The starting design is a 75-residue helical minibinder that lays its second and third helices against a pentapeptide repeat-containing protein from Cyanobacteriota, touching mostly loop residues.

Target sequence: MTRNKRNRWLAIALVSTPLLIATPAQAENPDHVLQLLSTGACARCDLQGADLQGAHLIGADLRGANLQSANLQSANLEGADLEGANLTSANLTDAYATNASFIKANLTNANLTNATVFHAQTTGATLRGINLAGAETAGSNLSVGGD

Starting binder: MKEELKKLFREYLEKYEAEQVRDAAEALMFLVDYTDSLDYIRGTFERMLDLAERKGVSPDAPIVQILKEAIAIFD

The two are predicted to dock like this:
Amino acid sequence: MTRNKRNRWLAIALVSTPLLIATPAQAENPDHVLQLLSTGACARCDLQGADLQGAHLIGADLRGANLQSANLQSANLEGADLEGANLTSANLTDAYATNASFIKANLTNANLTNATVFHAQTTGATLRGINLAGAETAGSNLSVGGD
Amino acid sequence: MKEELKKLFREYLEKYEAEQVRDAAEALMFLVDYTDSLDYIRGTFERMLDLAERKGVSPDAPIVQILKEAIAIFD
Repeated sequence: MTRNKRNRWLAIALVSTPLLIATPAQAENPDHVLQLLSTGACARCDLQGADLQGAHLIGADLRGANLQSANLQSANLEGADLEGANLTSANLTDAYATNASFIKANLTNANLTNATVFHAQTTGATLRGINLAGAETAGSNLSVGGD
Repeated sequence: MKEELKKLFREYLEKYEAEQVRDAAEALMFLVDYTDSLDYIRGTFERMLDLAERKGVSPDAPIVQILKEAIAIFD
């Protein structure tokens, strides 16, 4: 039944190989995480896979940043500028993004479960696979019903 | 300076019921305590105001008014 745990680990690694082999995950640009947290400005930074859970990113400049697969659970993004950011597969569960801009952002497969996104702007954003369960979206262009 | 900012934000919390206004005021009050860098705090207000203007938010909207008043405290 559980024949060999070593074989399960090899199978998991082979299935995930393109991502795990090609790219070192969260440690790739720790200086960019420090820059973001210390200055509030990290436009076009590489924040792929960054652990930003609960981060205070009020008014942050994240234009064009790579936030693919980043953990932004419960982060405060009030008034943040995420225009053109890559948020593919990012975890935004319980995040606070009231007044934020996602103009032209890539939100493919992003999880916004229970997020607060009042008056967020999403013009030109990619919303394929986005999860808005329980999200508060008044005044934003986020609509799951349209697709 | 920080005390004047917090007083301003607290006045907005007392004045407005709408959650989006209250959320903004609470976030801005937290920001003032987050760092001792007045440049960081002022820069944040200016970035948020610039974003609101680029989004076409009304000059009369509470979020725009609160940010303009906060920036004015820096002279």

Helix 2 of the binder reaches the target's His56, Ile58, Glu78, Phe118 and His119. Helix 3 runs from the target's Ser38, past Gly59, to the acidic Asp81 and Glu83. All structures and binding outcomes here come from computation, not experiment. Each mutant is built on and compared with the baseline, the best design up to that point.

The first mutant, M48Q, replaces a helix 3 methionine that rests on the target's Gly59. It scores below the starting design, and the binder can no longer be placed reliably. Glycine leaves the backbone exposed, and a flexible nonpolar chain probably covers it better than an amide does.

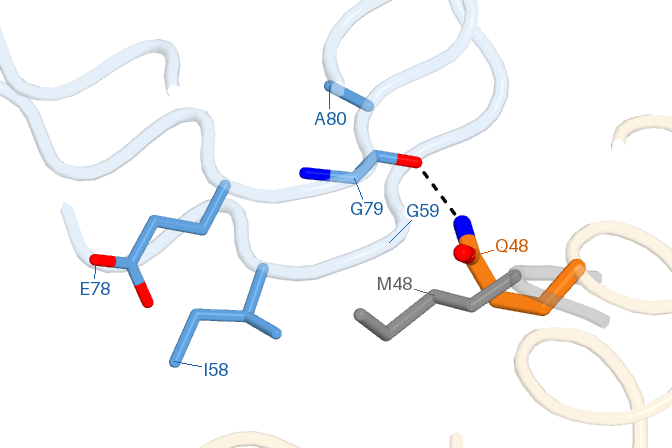
M48Q near the target's Ile58, Gly59 and Glu78, with the old side chain gray, the new one orange and target residues blue. In every panel, a dashed line is a polar contact in that particular model; the text follows the consensus of the predictions, so the two can differ.

Y40W/L51V changes both ends of helix 3, where Tyr40 lies against the target's Ser38, Thr39 and Gly40, and Leu51 against Asp81 and Ser101. The pair underperforms in silico, leaving the pose uncertain. Tryptophan may be too large, or valine too short.

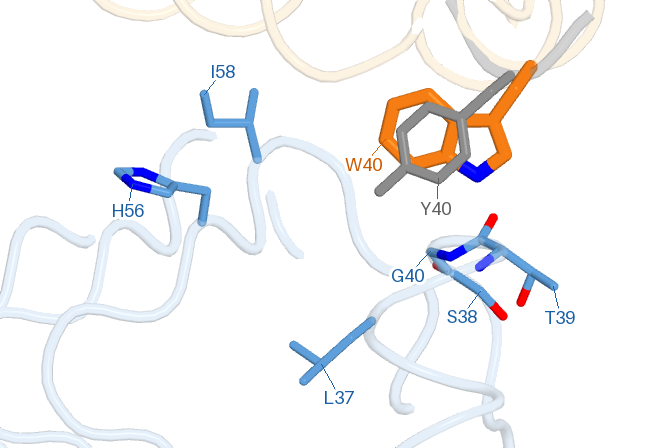
Y40W, overlaid on the earlier pose, near the target's Ser38, Thr39 and Gly40.

In helix 2, Ala24 only grazes the target's Glu78 and Asn99. The swap A24M is predicted to improve binding and enters the baseline. Met24 packs against Asn99, apparently filling space that a methyl group cannot span.

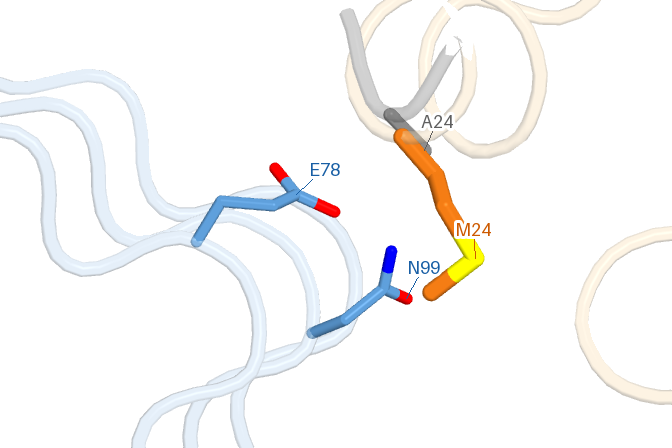
A24M beside the target's Glu78 and Asn99.

A52Y/K55D alters Ala52, which has no lasting target contact, and Lys55, which leans on the target's Gln121. This mutant scores above the baseline, so both swaps are kept. Tyr52 packs on Asn99 and hydrogen-bonds to its backbone, while Asp55 merely brushes Ser101, Ile103 and Gln121. The tyrosine's reach is a plausible cause, though the swaps are not tested apart.

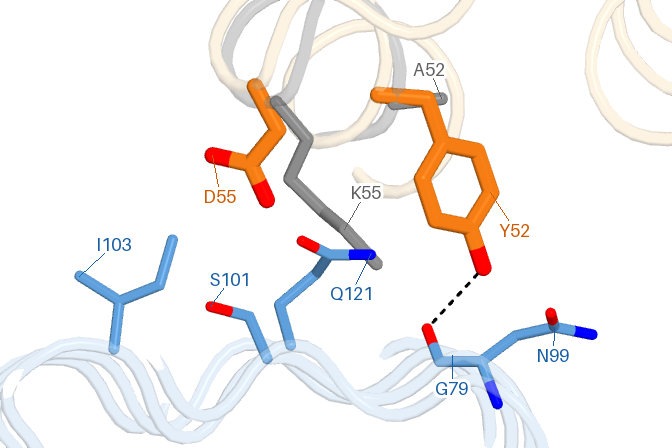
A52Y/K55D near the target's Asn99, Ser101 and Gln121, with the old binder overlaid on the new pose.

L13A/D23P combines a helix 1 leucine that is off the interface with Asp23, which packs on and hydrogen-bonds to the target's Thr98 but sits near the like-charged Glu78. The change is predicted to impair binding. Neither new residue holds a contact, and the binder's Gln20 trades Asn99 for Phe118. Proline cannot make the side-chain hydrogen bond and may distort helix 2, while alanine could loosen the binder's own packing.

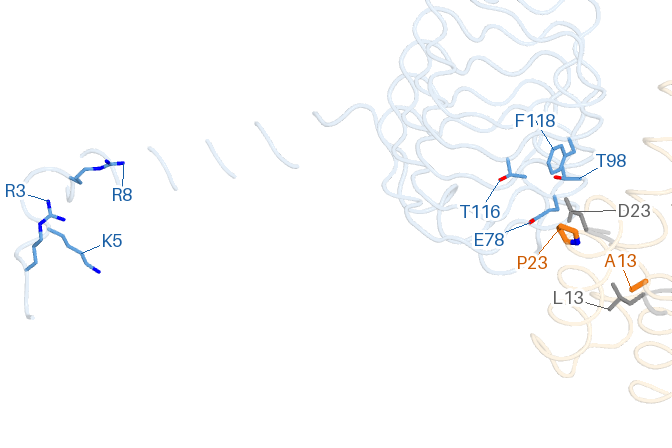
L13A/D23P, with the target's Glu78, Thr98 and Phe118.

D23E/R47T lengthens that same aspartate and replaces Arg47, which touches the target's Gly40 and hydrogen-bonds to the Gly59 backbone. It scores far below the baseline, with no dependable pose. Threonine is probably too short to stand in for arginine, but the longer acid near Glu78 may also contribute.

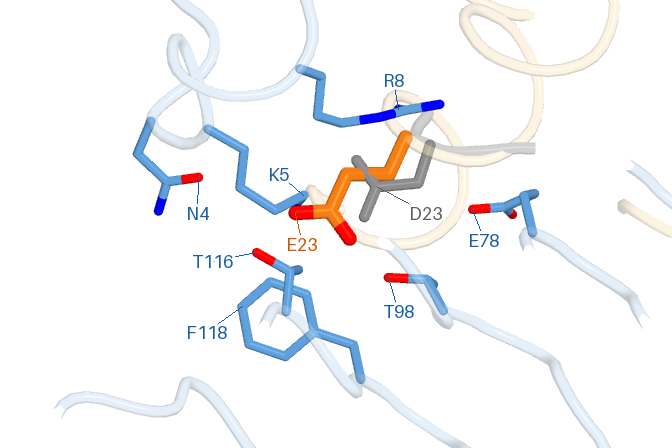
D23E, overlaid on the earlier pose, near the target's Glu78 and Thr98.

Phe30 in helix 2 packs against the target's His56. With F30R, predicted binding falls sharply. The binder shifts, Arg30 only skims Asn76, and the contacts from the binder's Gln20 to Asn99 and Ala27 to Ile58 disappear. In this pose, the arginine seems to give up aromatic packing without finding a partner for its charge.

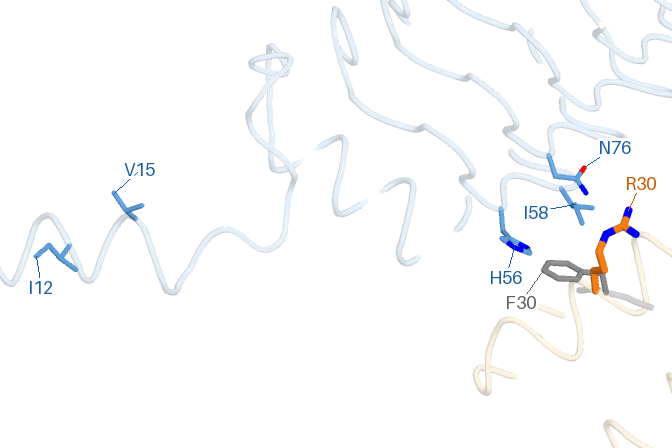
F30R near the target's His56, Ile58 and Asn76.

R54Y replaces a helix 3 arginine that forms salt bridges with the target's Asp81 and Glu83, close to the like-charged Arg63. The mutant underperforms badly in silico and yields no trustworthy complex. Pairing with the acids likely outweighs any repulsion from Arg63, and neutral tyrosine cannot supply it.

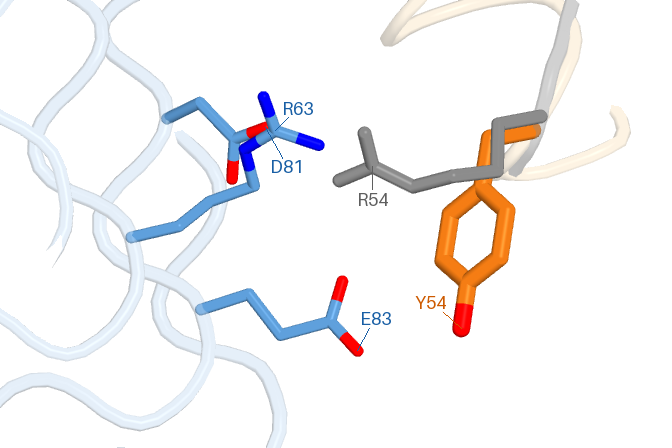
R54Y, overlaid on the earlier pose, beside the target's Arg63, Asp81 and Glu83.

Y34R/R47Q changes Tyr34, which rests on the target's His56, along with Arg47 at the Gly59 backbone. It is predicted to impair binding severely, and the placement becomes doubtful. Both mutants lacking Arg47 fare poorly, which suggests that its length and charge matter, but each carries another swap. Here the lost ring could be equally responsible.

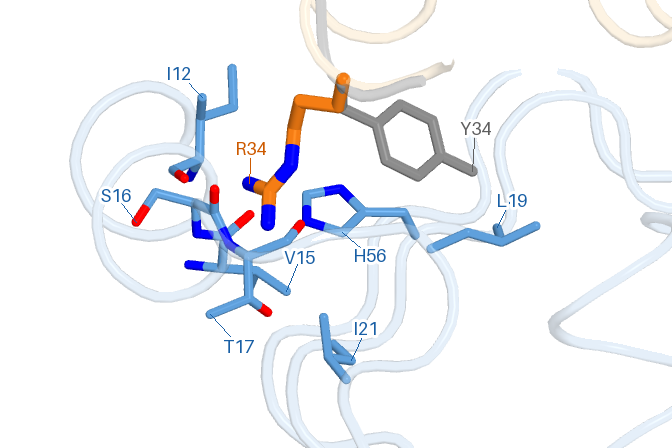
Y34R, overlaid on the earlier pose, near the target's Val15, Leu19 and His56.

L51R returns to the leucine lying on the target's Asp81 and Ser101. This mutant outperforms the baseline in silico and replaces it. Arg51 keeps that packing and adds hydrogen bonds to Gln121 and the backbones of Gly79 and Asn99. Nearby, the binder's Arg47 moves its hydrogen bond from Gly59 to the Thr39 backbone and packs on Asp61, while Tyr52 loses its bond to Asn99. Arginine probably suits the site because its stem packs like leucine while its tip donates hydrogen bonds to backbone carbonyls.

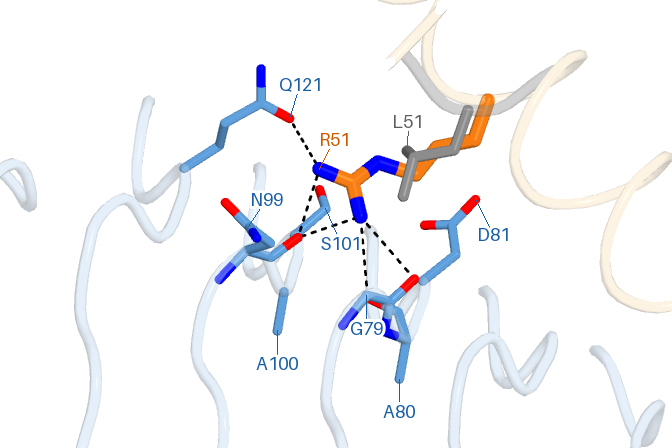
L51R among the target's Gly79, Asp81, Asn99, Ser101 and Gln121.

A27Y puts a ring where a small helix 2 residue meets the target's Ile58 and Glu78. The result scores far below the baseline. Tyr27 touches those residues plus Asn76 and Tyr96, yet the binder's Arg47 slips from Thr39 back to Gly59. Extra contact need not mean a better fit, and the ring may disturb how the helices sit.

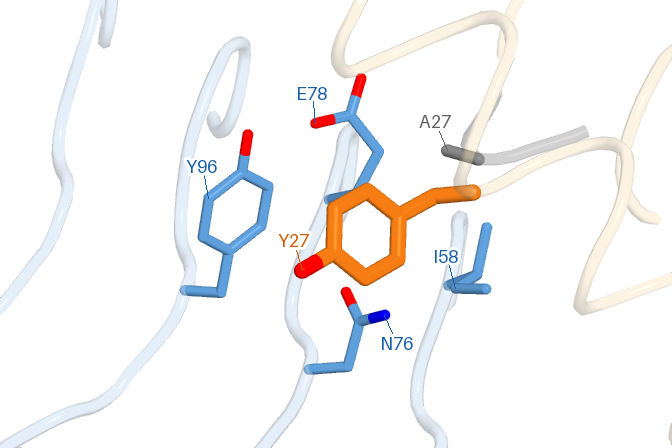
A27Y against the target's Ile58, Asn76, Glu78 and Tyr96.

R51W exchanges the arginine bonded to the target's Gly79, Asn99 and Gln121 for tryptophan. A large loss of binding is predicted. Trp51 packs on Gly59, Gly79, Ala80 and Asp81 and keeps a bond to the Gly79 backbone, but the others go, as does the link from the binder's Arg47 to Thr39. Although Tyr52 regains its bond to Asn99, the rigid, neutral ring appears a poor substitute for arginine's polar tip.

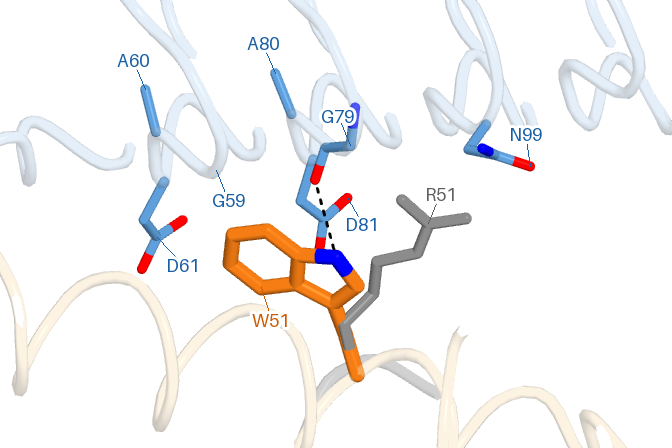
R51W near the target's Gly59, Gly79, Ala80 and Asp81.

F30R is tried again, now on a baseline that carries Arg51 and has Phe30 resting on the target's Ile58. This time it is predicted to improve binding, and it is retained. Arg30 forms a salt bridge with Glu78, although the binder's Ala27 leaves Ile58. The two backgrounds differ only by L51R, so Arg51 may hold the binder where Arg30 can reach the acid. A swap's value can depend on the rest of the interface.

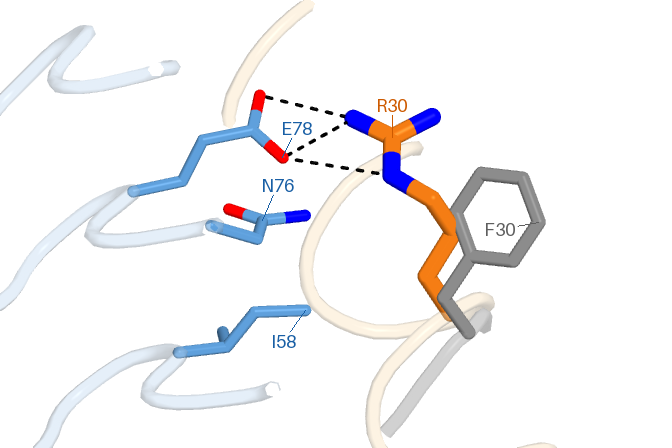
F30R near the target's Ile58, Asn76 and Glu78.

M24Q alters the methionine packed against the target's Asn99 and underperforms in silico. Gln24 touches the same residue, so the contacts do not explain the drop. Since methionine also beats alanine, the site may want both length and nonpolar character.

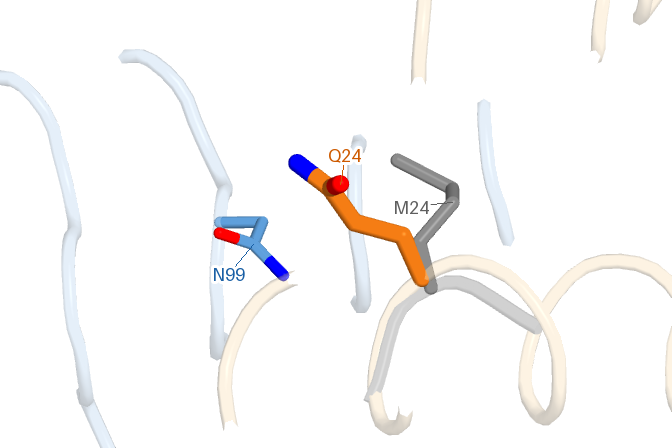
M24Q beside the target's Asn99.

By now Tyr52 makes only light contact with the target's Asn99. Its replacement in Y52L scores below the baseline. Leu52 has no stable target contact and the binder's Met24 comes off Asn99, though Arg51 gains a bond to the Ala80 backbone. The ring may help by supporting its neighbors.

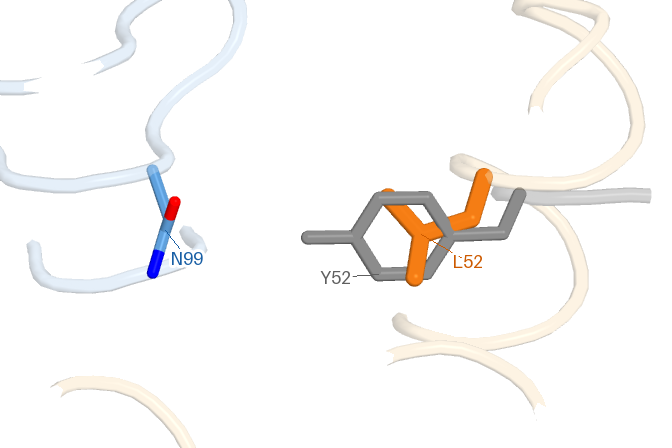
Y52L near the target's Asn99.

E26R/F45L changes one residue in each interface helix, neither in steady contact with the target. The mutant outperforms the baseline in silico, and both swaps carry forward. The new side chains also stay off the target, but the binder's Gln20 gains a backbone hydrogen bond to Asn99. The cause is unclear and could be altered helix packing or a more positive charge facing an acidic site.

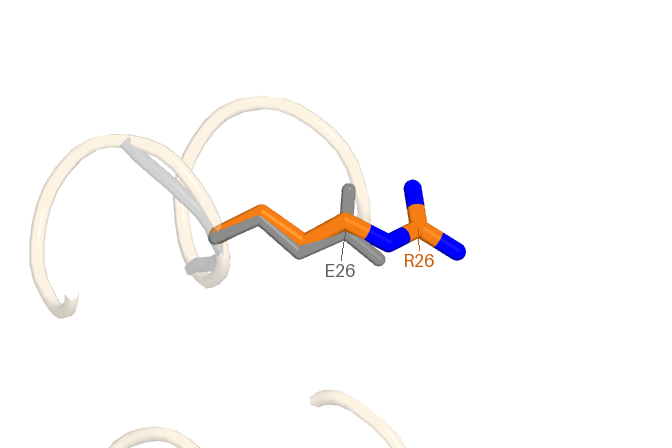
E26R, with no target residue close enough to be drawn.

R30F/R51D replaces the arginine paired with the target's Glu78 and the one that packs on Asp81 and Ser101 and bonds to the Gly79 and Asn99 backbones. Predicted binding is greatly impaired, and no credible pose emerges. An earlier baseline tolerates Phe30, so suspicion falls on Asp51, a negative charge beside Asp81, although this mutant does not isolate it.

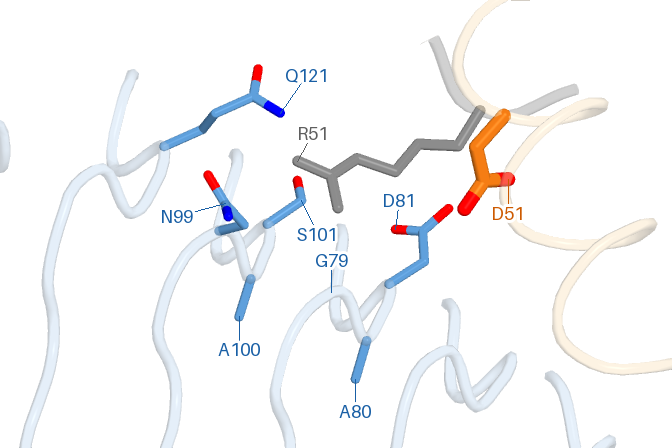
R51D near the target's Gly79, Asp81, Asn99 and Ser101.

The best design overall is therefore A24M/E26R/F30R/F45L/L51R/A52Y/K55D. It scores far above the starting design, and its interface is modelled with confidence.

Final binder: MKEELKKLFREYLEKYEAEQVRDMARALMRLVDYTDSLDYIRGTLERMLDRYERDGVSPDAPIVQILKEAIAIFD

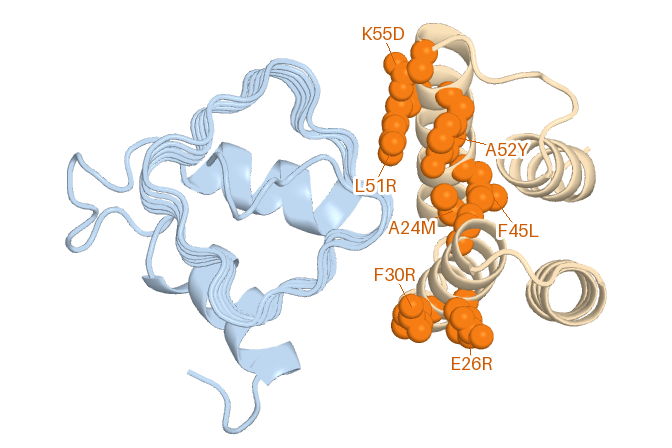
The final complex, with the target pale blue, the binder pale orange and side chains that differ from the start as orange spheres.

Against this target, the predictions favor arginines that reach acids and exposed backbone. Binder Arg54 pairs with Asp81, Arg51 bonds to the Gly79 and Asn99 backbones, and Arg30 pairs with Glu78, a benefit seen only with Arg51 present. Arg47, bonded to the Thr39 backbone, also looks worth keeping, though it is never changed alone.

Around these, the predictions favor methionine at binder positions 24 and 48, over Asn99 and Gly59, a small alanine at 27, and tyrosine at 52. Tyr34 on His56, Tyr40 on Ser38 to Gly40, Asp23 on Thr98 and Gln20 on Asn99 and His119 complete the main interface, with less direct evidence for each. The swaps to avoid are glutamine for either methionine, bulky rings at 27, 51 or 54, and probably an acid at 51 or proline at 23.